The target was a STAS domain-containing protein from Flavobacteriaceae.

Target sequence: MALQISECRGVFSVHGSLHSGNAAILRQHLSAYFVPQKPIILNLGRVKSIDRQASLVLSQLHAFALRKNILLSIIGKENQEILPVMQASKTSYILSNDHF

Starting nanobody (VHH), numbered sequentially along the chain: QVQLVESGGGLVQAGGSLRLSCAASGFTVSTHPVGWYRQAPGKQRELVAAIFSSGYPGYADFVKGRFTISRGNAKNTVYLQMNSLSVEDTAVYYCATHSLDRGLTAARQYWGQGTQVTVSS

A model of the two together, with the target as the first chain:
């Protein structure tokens, strides 16, 4: 099925496929939760696929959060379903490890 | 156990420089974002700079090119080079990181104890 987003205290977990048709929904949803002094985690570890356009939307969101003094951490560096696409689009620099 | 220890703070005259260090243990600084924050008396803690696992840095607008964040992977340490300091930079400076807990259901933040920076005119 399509994109599912759940949230608990600043951790947004994404399931399904992330593509150009739904990436703006994710961006709009997260932006409403930008609160200074608190980090936000976007967990892409369960995403089944990403397309090139969605990866660019993520990089734009990452840059926007920095301009707003929000530390947005994007988890998914070990998700093999998304990493190759993000490497090819040169957006993988925004990813961090899933946990310690 | 995750631990962050700041050092390098002190008293400096306006226009001067300081280099802060954040020594990390219990995780590798190249695998998670590390941020420097500051808190002046009576104010809320605010992000100063962050370095992401890729090495990409980000800075708050008030930094205006005066500070540089970097890391030394061999020493597992994140640095904040602060130049052209002014009285408004006086604050306790903290480094912090965060990660998902093992259940992947909630974030945990980890903070150092802080290091005092005092800029005199």
């Amino acid at each position: 099925m399509a994109l599912q987003i759940s949230e608990c205290r600043g951790v947004f977990s994404v399931h399904g496929s992330l593509h150009s048709g739904n990436a703006a929904i994710l961006r709009q949803h997260l932006s409403a939760y930008f609160v200074p002094q608190k980090p936000i985690i976007l967990n892409l570890g369960r995403v089944k696929s990403i397309d090139r356009q969605a990866s660019l939307v993520l990089s734009q969101l990452h840059a926007f959060a920095l301009r707003k003094n929000i530390l947005l951490s994007i988890i998914g560096k070990e998700n093999q379903e998304i990493l190759p696409v993000m490497q090819a689009s040169k957006t993988s620099y925004i990813l961090s490890n899933d946990h310690f | 156990q995750v631990q962050l220890v700041e050092s390098g703070g002190g008293l400096v005259q306006a226009g001067g420089s300081l280099r802060l260090s954040c020594a990390a243990s219990g995780f590798t600084v190249s695998t998670h974002p590390v941020g420097w924050y500051r808190q002046a008396p009576g104010k809320q803690r605010e992000l100063v700079a962050a370095i992401f696992s890729s090495g990409y840095p980000g800075y708050a607008d008030f930094v205006k090119g005066r500070f540089t964040i970097s890391r030394g992977n061999a020493k597992n340490t994140v640095y904040l080079q602060m130049n052209s300091l002014s009285v408004e930079d006086t604050a306790v400076y903290y480094c912090a990181t965060h990660s998902l807990d093992r259940g992947l259901t909630a974030a945990r933040q980890y903070w150092g104890q802080g290091t005092q920076v005092t800029v005199s005119s």

All structures and binding effects were computational predictions, not experimental measurements.

The first variant changed A to L at position 50, in the binder's CDR2. The predicted effect on binding was strongly unfavorable. A50 had only grazed target L71, and the leucine variant could not be placed reliably on the target. There may have been too little room for a larger side chain. The starting design remained the template, the best design so far.

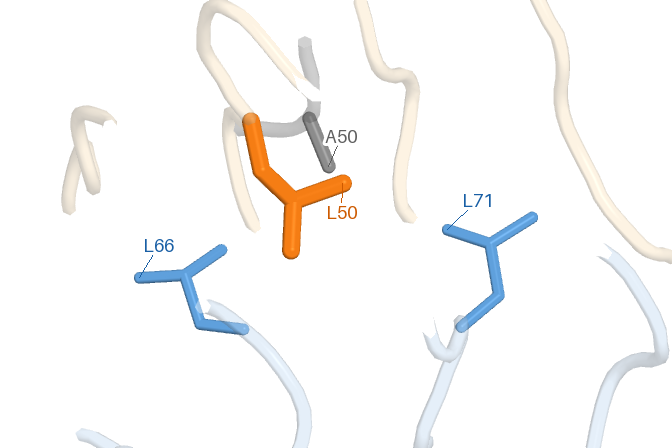
A to L at position 50, with the old side chain in gray, the new one in orange, and target L66 and L71 in blue. Dashes in these pictures mark polar contacts in a single prediction; the text follows the consensus of the predictions, so the two can differ.

T to R at position 31 (CDR1) and F to V at position 52 (CDR2), introduced together, compromised predicted affinity. T31 had shared a backbone hydrogen bond with target N97, while F52 had rested against target H62, L66 and L71. Valine probably could not cover that patch, but the variant's pose was uncertain and neither substitution was isolated.

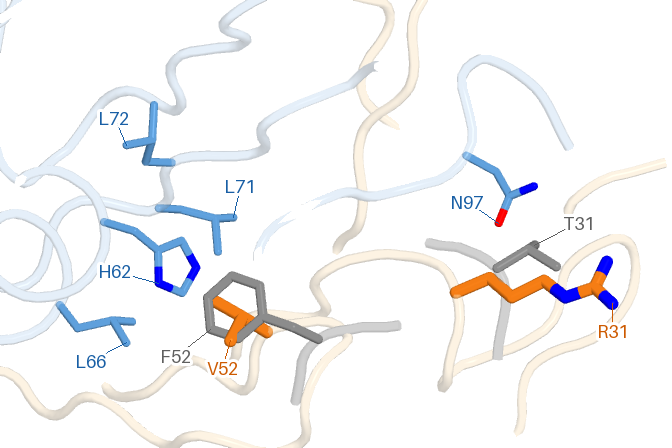
T to R at position 31 and F to V at position 52, with target H62, L66, L71 and N97.

Relative to the template, Y to H at position 56 (CDR2) with A to L at position 107 (CDR3) was predicted to favor complex formation strongly. H56 kept the tyrosine's contact with target Y93 but lost target H62. Whereas A107 had touched only target I41, L107 also reached G10, P39 and I40, and its backbone hydrogen-bonded to that of target R9. Binder H32 and Q109 gained hydrogen bonds to the target backbone at N97 and Q37, respectively. Leucine's wider nonpolar coverage was a plausible cause, though it was not tested alone. Both substitutions entered the template.

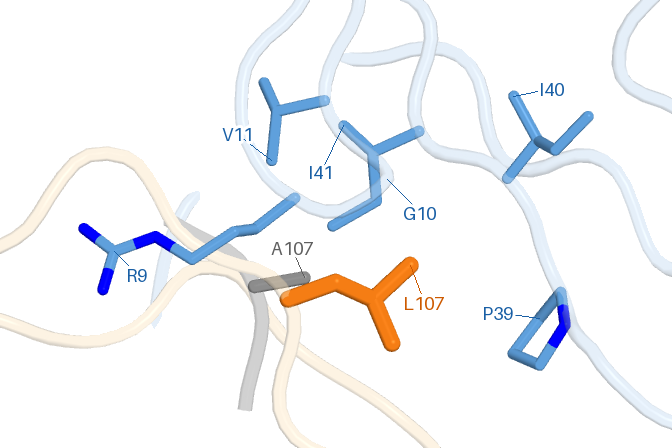
A to L at position 107, with target R9, G10, P39, I40 and I41.

For F to L at position 27 (CDR1), H to L at position 56 and L to E at position 104 (CDR3), the computed effect on binding was unfavorable. L27 and L56 still met target F100 and Y93, respectively, while E104 lost a faint contact with target R9. Binder L100 gained target I41, but binder L100 and R102 both left target H99, and R102 lost its hydrogen bond to the target F100 backbone. A looser hold on the target's C-terminal tail may have been the cost.

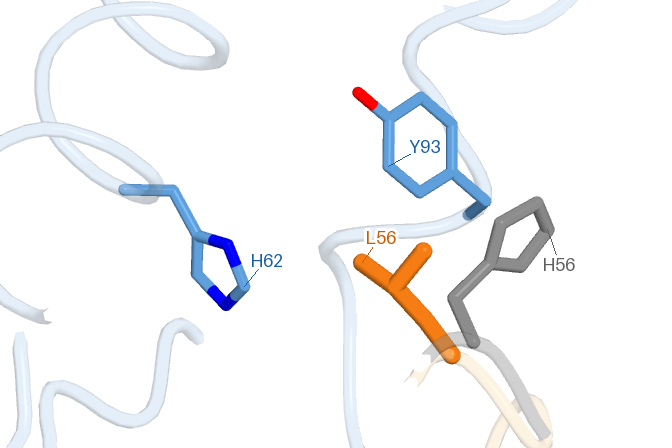
H to L at position 56, with target H62 and Y93.

Introduced alone, Q to M at position 109 (CDR3) greatly compromised predicted affinity. Methionine still lay against target P39 but could not replace the amide's hydrogen bond to the target Q37 backbone. Binder L100 and R102 also lost hydrogen bonds to the tail, while binder F52 traded target H62 for L66 and binder S53 gained a bond to target S96. The polar losses apparently outweighed the gains, and the template kept Q109.

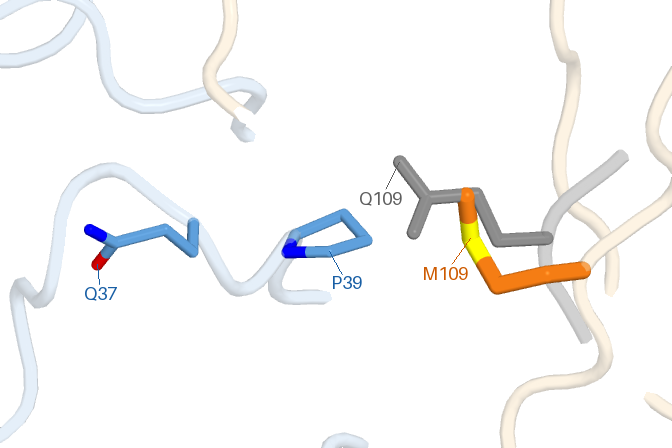
Q to M at position 109, with target Q37 and P39.

A CDR3 variant with T to L at position 97, L to A at position 100 and R to L at position 102 was predicted to disfavor complex formation strongly. In the template, T97 had touched target F100, L100 had covered target V11, I75 and H99, and R102 had held target H99 and the F100 backbone. No dependable pose emerged for the variant. Lost nonpolar bulk at 100, lost hydrogen bonding at 102 or crowding at 97 could each have contributed.

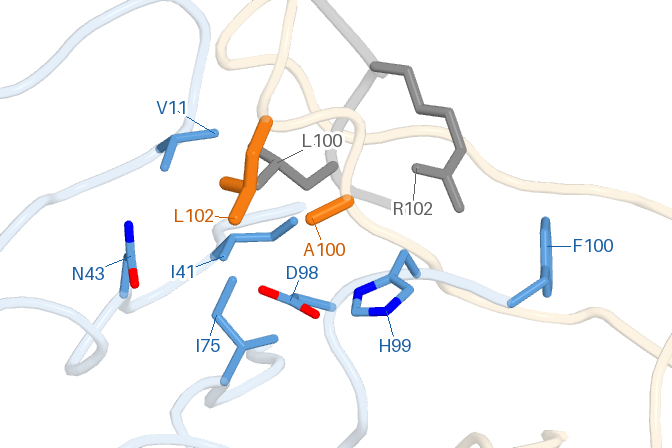
L to A at position 100 and R to L at position 102, with target V11, I75, H99 and F100.

For S to E at position 53 (CDR2) with S to Y at position 99 (CDR3), the modelled effect on binding was strongly unfavorable. E53 exchanged serine's hydrogen bond to the target L95 backbone for bonds to target S96 and N97. Y99 stayed against target F100 but lost the bond to the target D98 backbone. Binder T31 and H32 lost their original bonds to target N97. Despite new contacts elsewhere, the larger side chains seemed to disturb the fit along the tail.

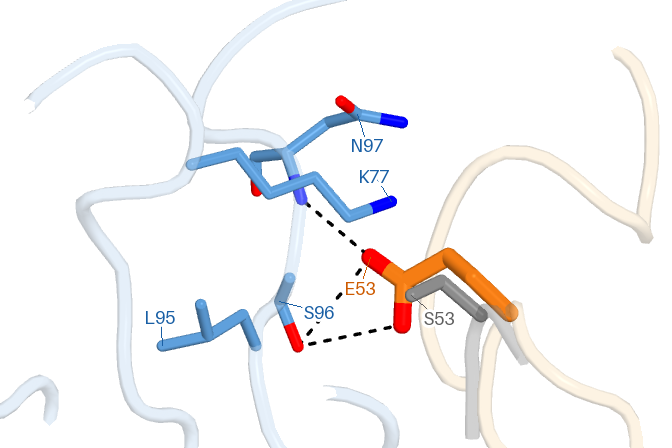
S to E at position 53, with target K77, L95, S96 and N97.

On its own, F to Y at position 52 improved predicted affinity. Tyrosine lay against target H62 and L71 just as phenylalanine had. It preserved the ring and added a hydroxyl, but no new contact explained the gain. Y52 was carried into the template.

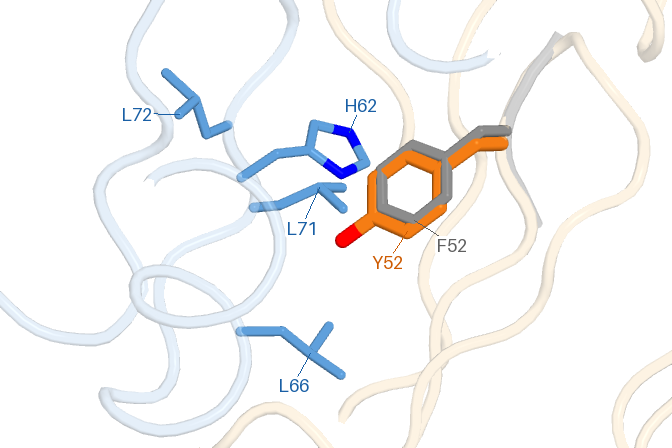
F to Y at position 52, with target H62, L66, L71 and L72.

Against this template, G to A at position 58 (CDR2) with S to T at position 99 was predicted to disfavor complex formation strongly. A58 pressed more closely on target L66 than glycine had. T99 kept its packing with target F100 and its bond to the target D98 backbone, but lost serine's bond to the F100 backbone. Each substitution added only a methyl group, and their effects could not be separated.

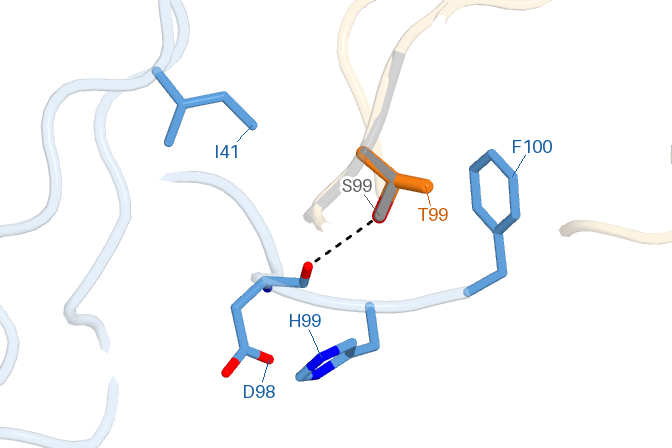
S to T at position 99, with target I41, D98, H99 and F100.

The computed effect of S to N at position 54 (CDR2) on binding was unfavorable. Asparagine still touched target Y93 but lost serine's hydrogen bond to that residue's backbone, and binder S99 lost its bond to target F100. The short hydroxyl probably suited the spacing better than the longer amide.

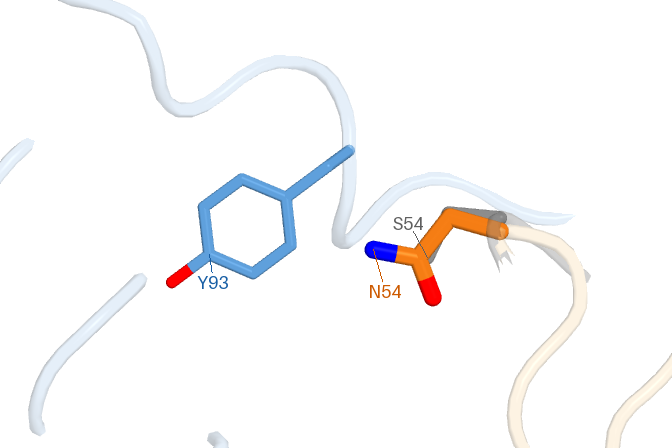
S to N at position 54, with target Y93.

With Y to F at position 59 (CDR2), predicted affinity was roughly conserved. Either ring only brushed target L66, suggesting that the hydroxyl contributed little. The template kept Y59.

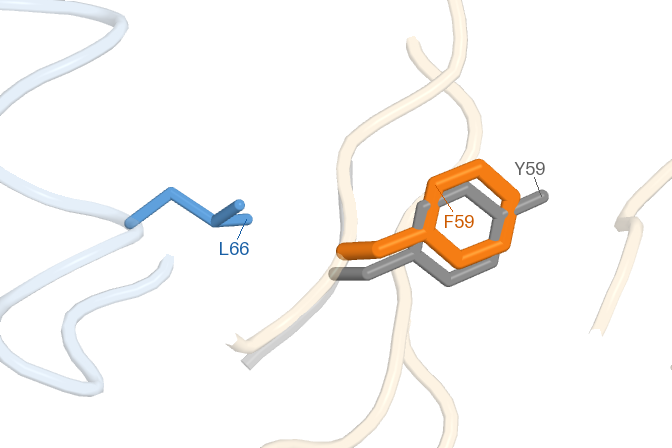
Y to F at position 59, with target L66.

Relative to the template, G to A at position 58, combined in CDR3 with G to S at position 103 and T to G at position 105, was predicted to disfavor complex formation. A58 again leaned on target L66, and position 103 had no lasting contact before or after. Removing the T105 side chain reduced its packing with target V11 to glancing contact with C8 and V11. Binder H32 also let go of target N97 and H99, so the penalty may have had several sources.

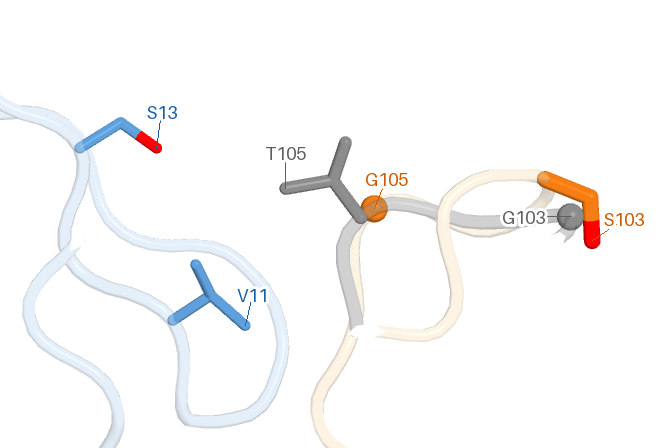
T to G at position 105 and G to S at position 103, with target V11 and S13.

For Y to W at position 59, the predicted effect on binding was essentially null. Even the larger ring merely skimmed target L66, as expected of a position at the rim of the interface. The template was unchanged.

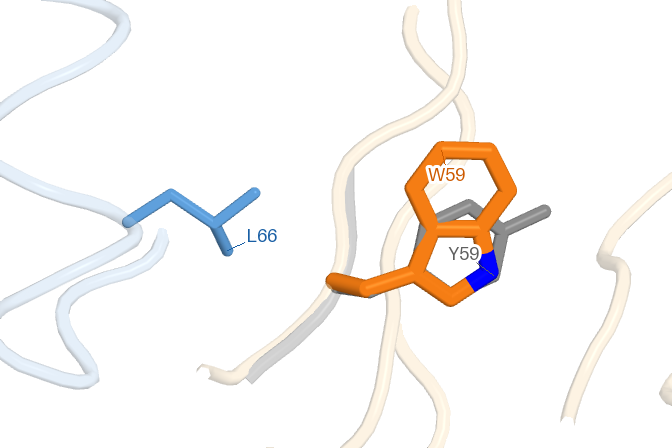
Y to W at position 59, with target L66.

Introducing S to F at position 99 severely compromised modelled affinity. Phenylalanine kept contact with target F100 but had no hydroxyl to bond to the target backbone at D98 and F100. Binder H32 also lost target N97 and H99. Like the earlier tyrosine variant, this suggested that a ring was too bulky beside the tail.

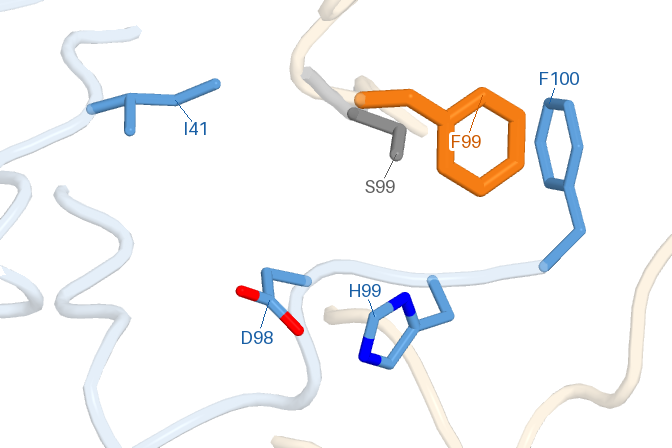
S to F at position 99, with target I41, D98, H99 and F100.

Compared with the template, L to T at position 104 seemed to leave predicted complex formation unaffected. A marginal contact with target R9 became a hydrogen bond from the binder's backbone, which may have done little more than replace a bond to water. L104 was retained.

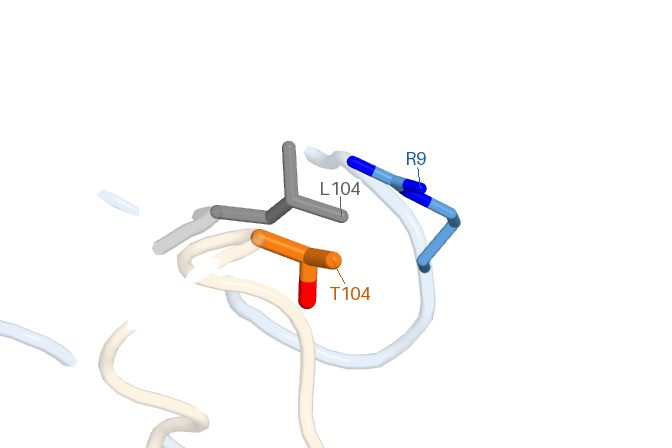
L to T at position 104, with target R9.

For T to S at position 31 with G to A at position 58, the computed effect on binding was strongly unfavorable. S31 preserved both the backbone hydrogen bond and the packing with target N97, and A58 again met target L66, so the contacts did not explain the drop. Every variant containing A58 had fared poorly, hinting that the loop needed glycine's small size or flexibility.

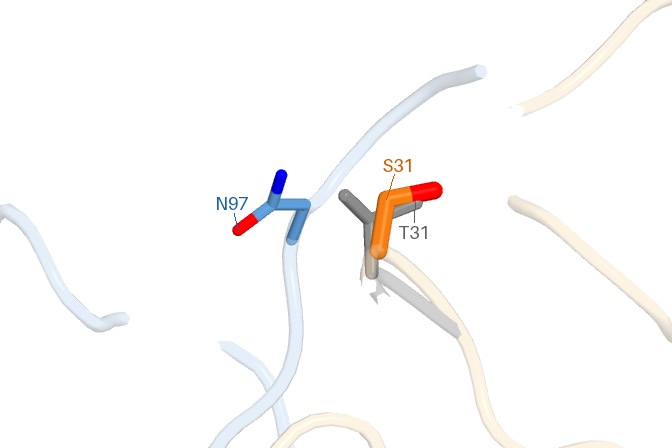
T to S at position 31, with target N97.

Placed in the template, Y to N at position 52 sharply compromised predicted affinity. Asparagine kept target H62 but no longer reached L71, and binder S99 lost its bond to the target F100 backbone. Together with the valine variant, this suggested that the leucine-rich target patch needed a broad aromatic face.

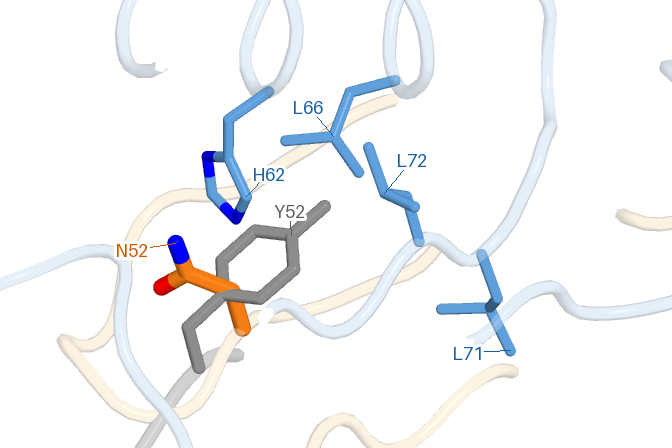
Y to N at position 52, with target H62, L66, L71 and L72.

Relative to the template, T to S at position 31, S to T at position 99 and Q to M at position 109 were together predicted to favor complex formation. S31 kept its hold on target N97 and M109 stayed on target P39, while T99 touched target F100 without serine's hydrogen bonds. Elsewhere, binder Y52 left target L71, gained A65 and hydrogen-bonded to the I70 backbone. Binder L47 also reached target I70, and binder H32 lost packing with target N97 and H99. Each substitution had appeared in a much poorer variant, M109 by itself before Y52 was adopted. Their effects therefore seemed to depend on context, perhaps through the shift around Y52. All three were kept.

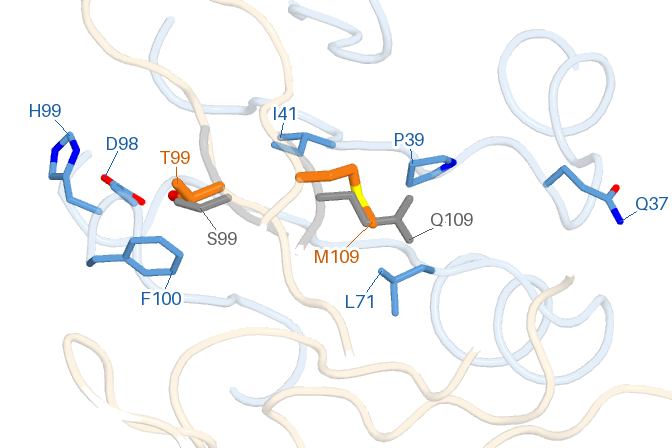
S to T at position 99 and Q to M at position 109, with target Q37, P39, D98 and F100.

This variant was the best overall, with predicted binding far better than the starting design's. It carried S31, Y52, H56, T99, L107 and M109.

Final sequence: QVQLVESGGGLVQAGGSLRLSCAASGFTVSSHPVGWYRQAPGKQRELVAAIYSSGHPGYADFVKGRFTISRGNAKNTVYLQMNSLSVEDTAVYYCATHTLDRGLTALRMYWGQGTQVTVSS

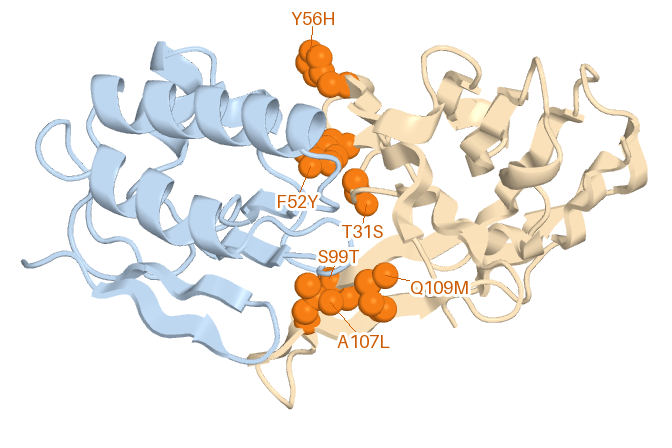
The final complex, with the target in pale blue, the binder in pale orange and side chains that differ from the start as orange spheres.

The predictions favored a binder that covered three parts of this target. At the patch around target H62, A65, L66 and L72, they favored an aromatic residue at binder position 52, preferably tyrosine, which in the final model hydrogen-bonded to the target backbone at I70 and L72. Nearby, binder S53 and S54 supplied short hydrogen-bonding groups, and H56 lay against target H62, L66 and Y93.

On the target's nonpolar strand surface, the favored designs carried leucines: binder L107 over target P39 to I41, with a backbone bond to R9, and binder L100 over target V11 and I75. Binder H98 bridged target I41 and L71 to S73.

Along the target's tail, N97 to F100, the predictions favored serine or threonine at binder positions 31 and 99, depending on the other substitutions. Binder H32 and R102 provided hydrogen bonds, and binder V2, F27, T97 and Y110 surrounded target F100.

The predictions argued against leucine at binder position 50, asparagine at 52 or 54, a ring at 99 and, less certainly, alanine at 58. Aromatic swaps at 59 and threonine at 104 made little difference, and methionine at 109 was favored only in combination.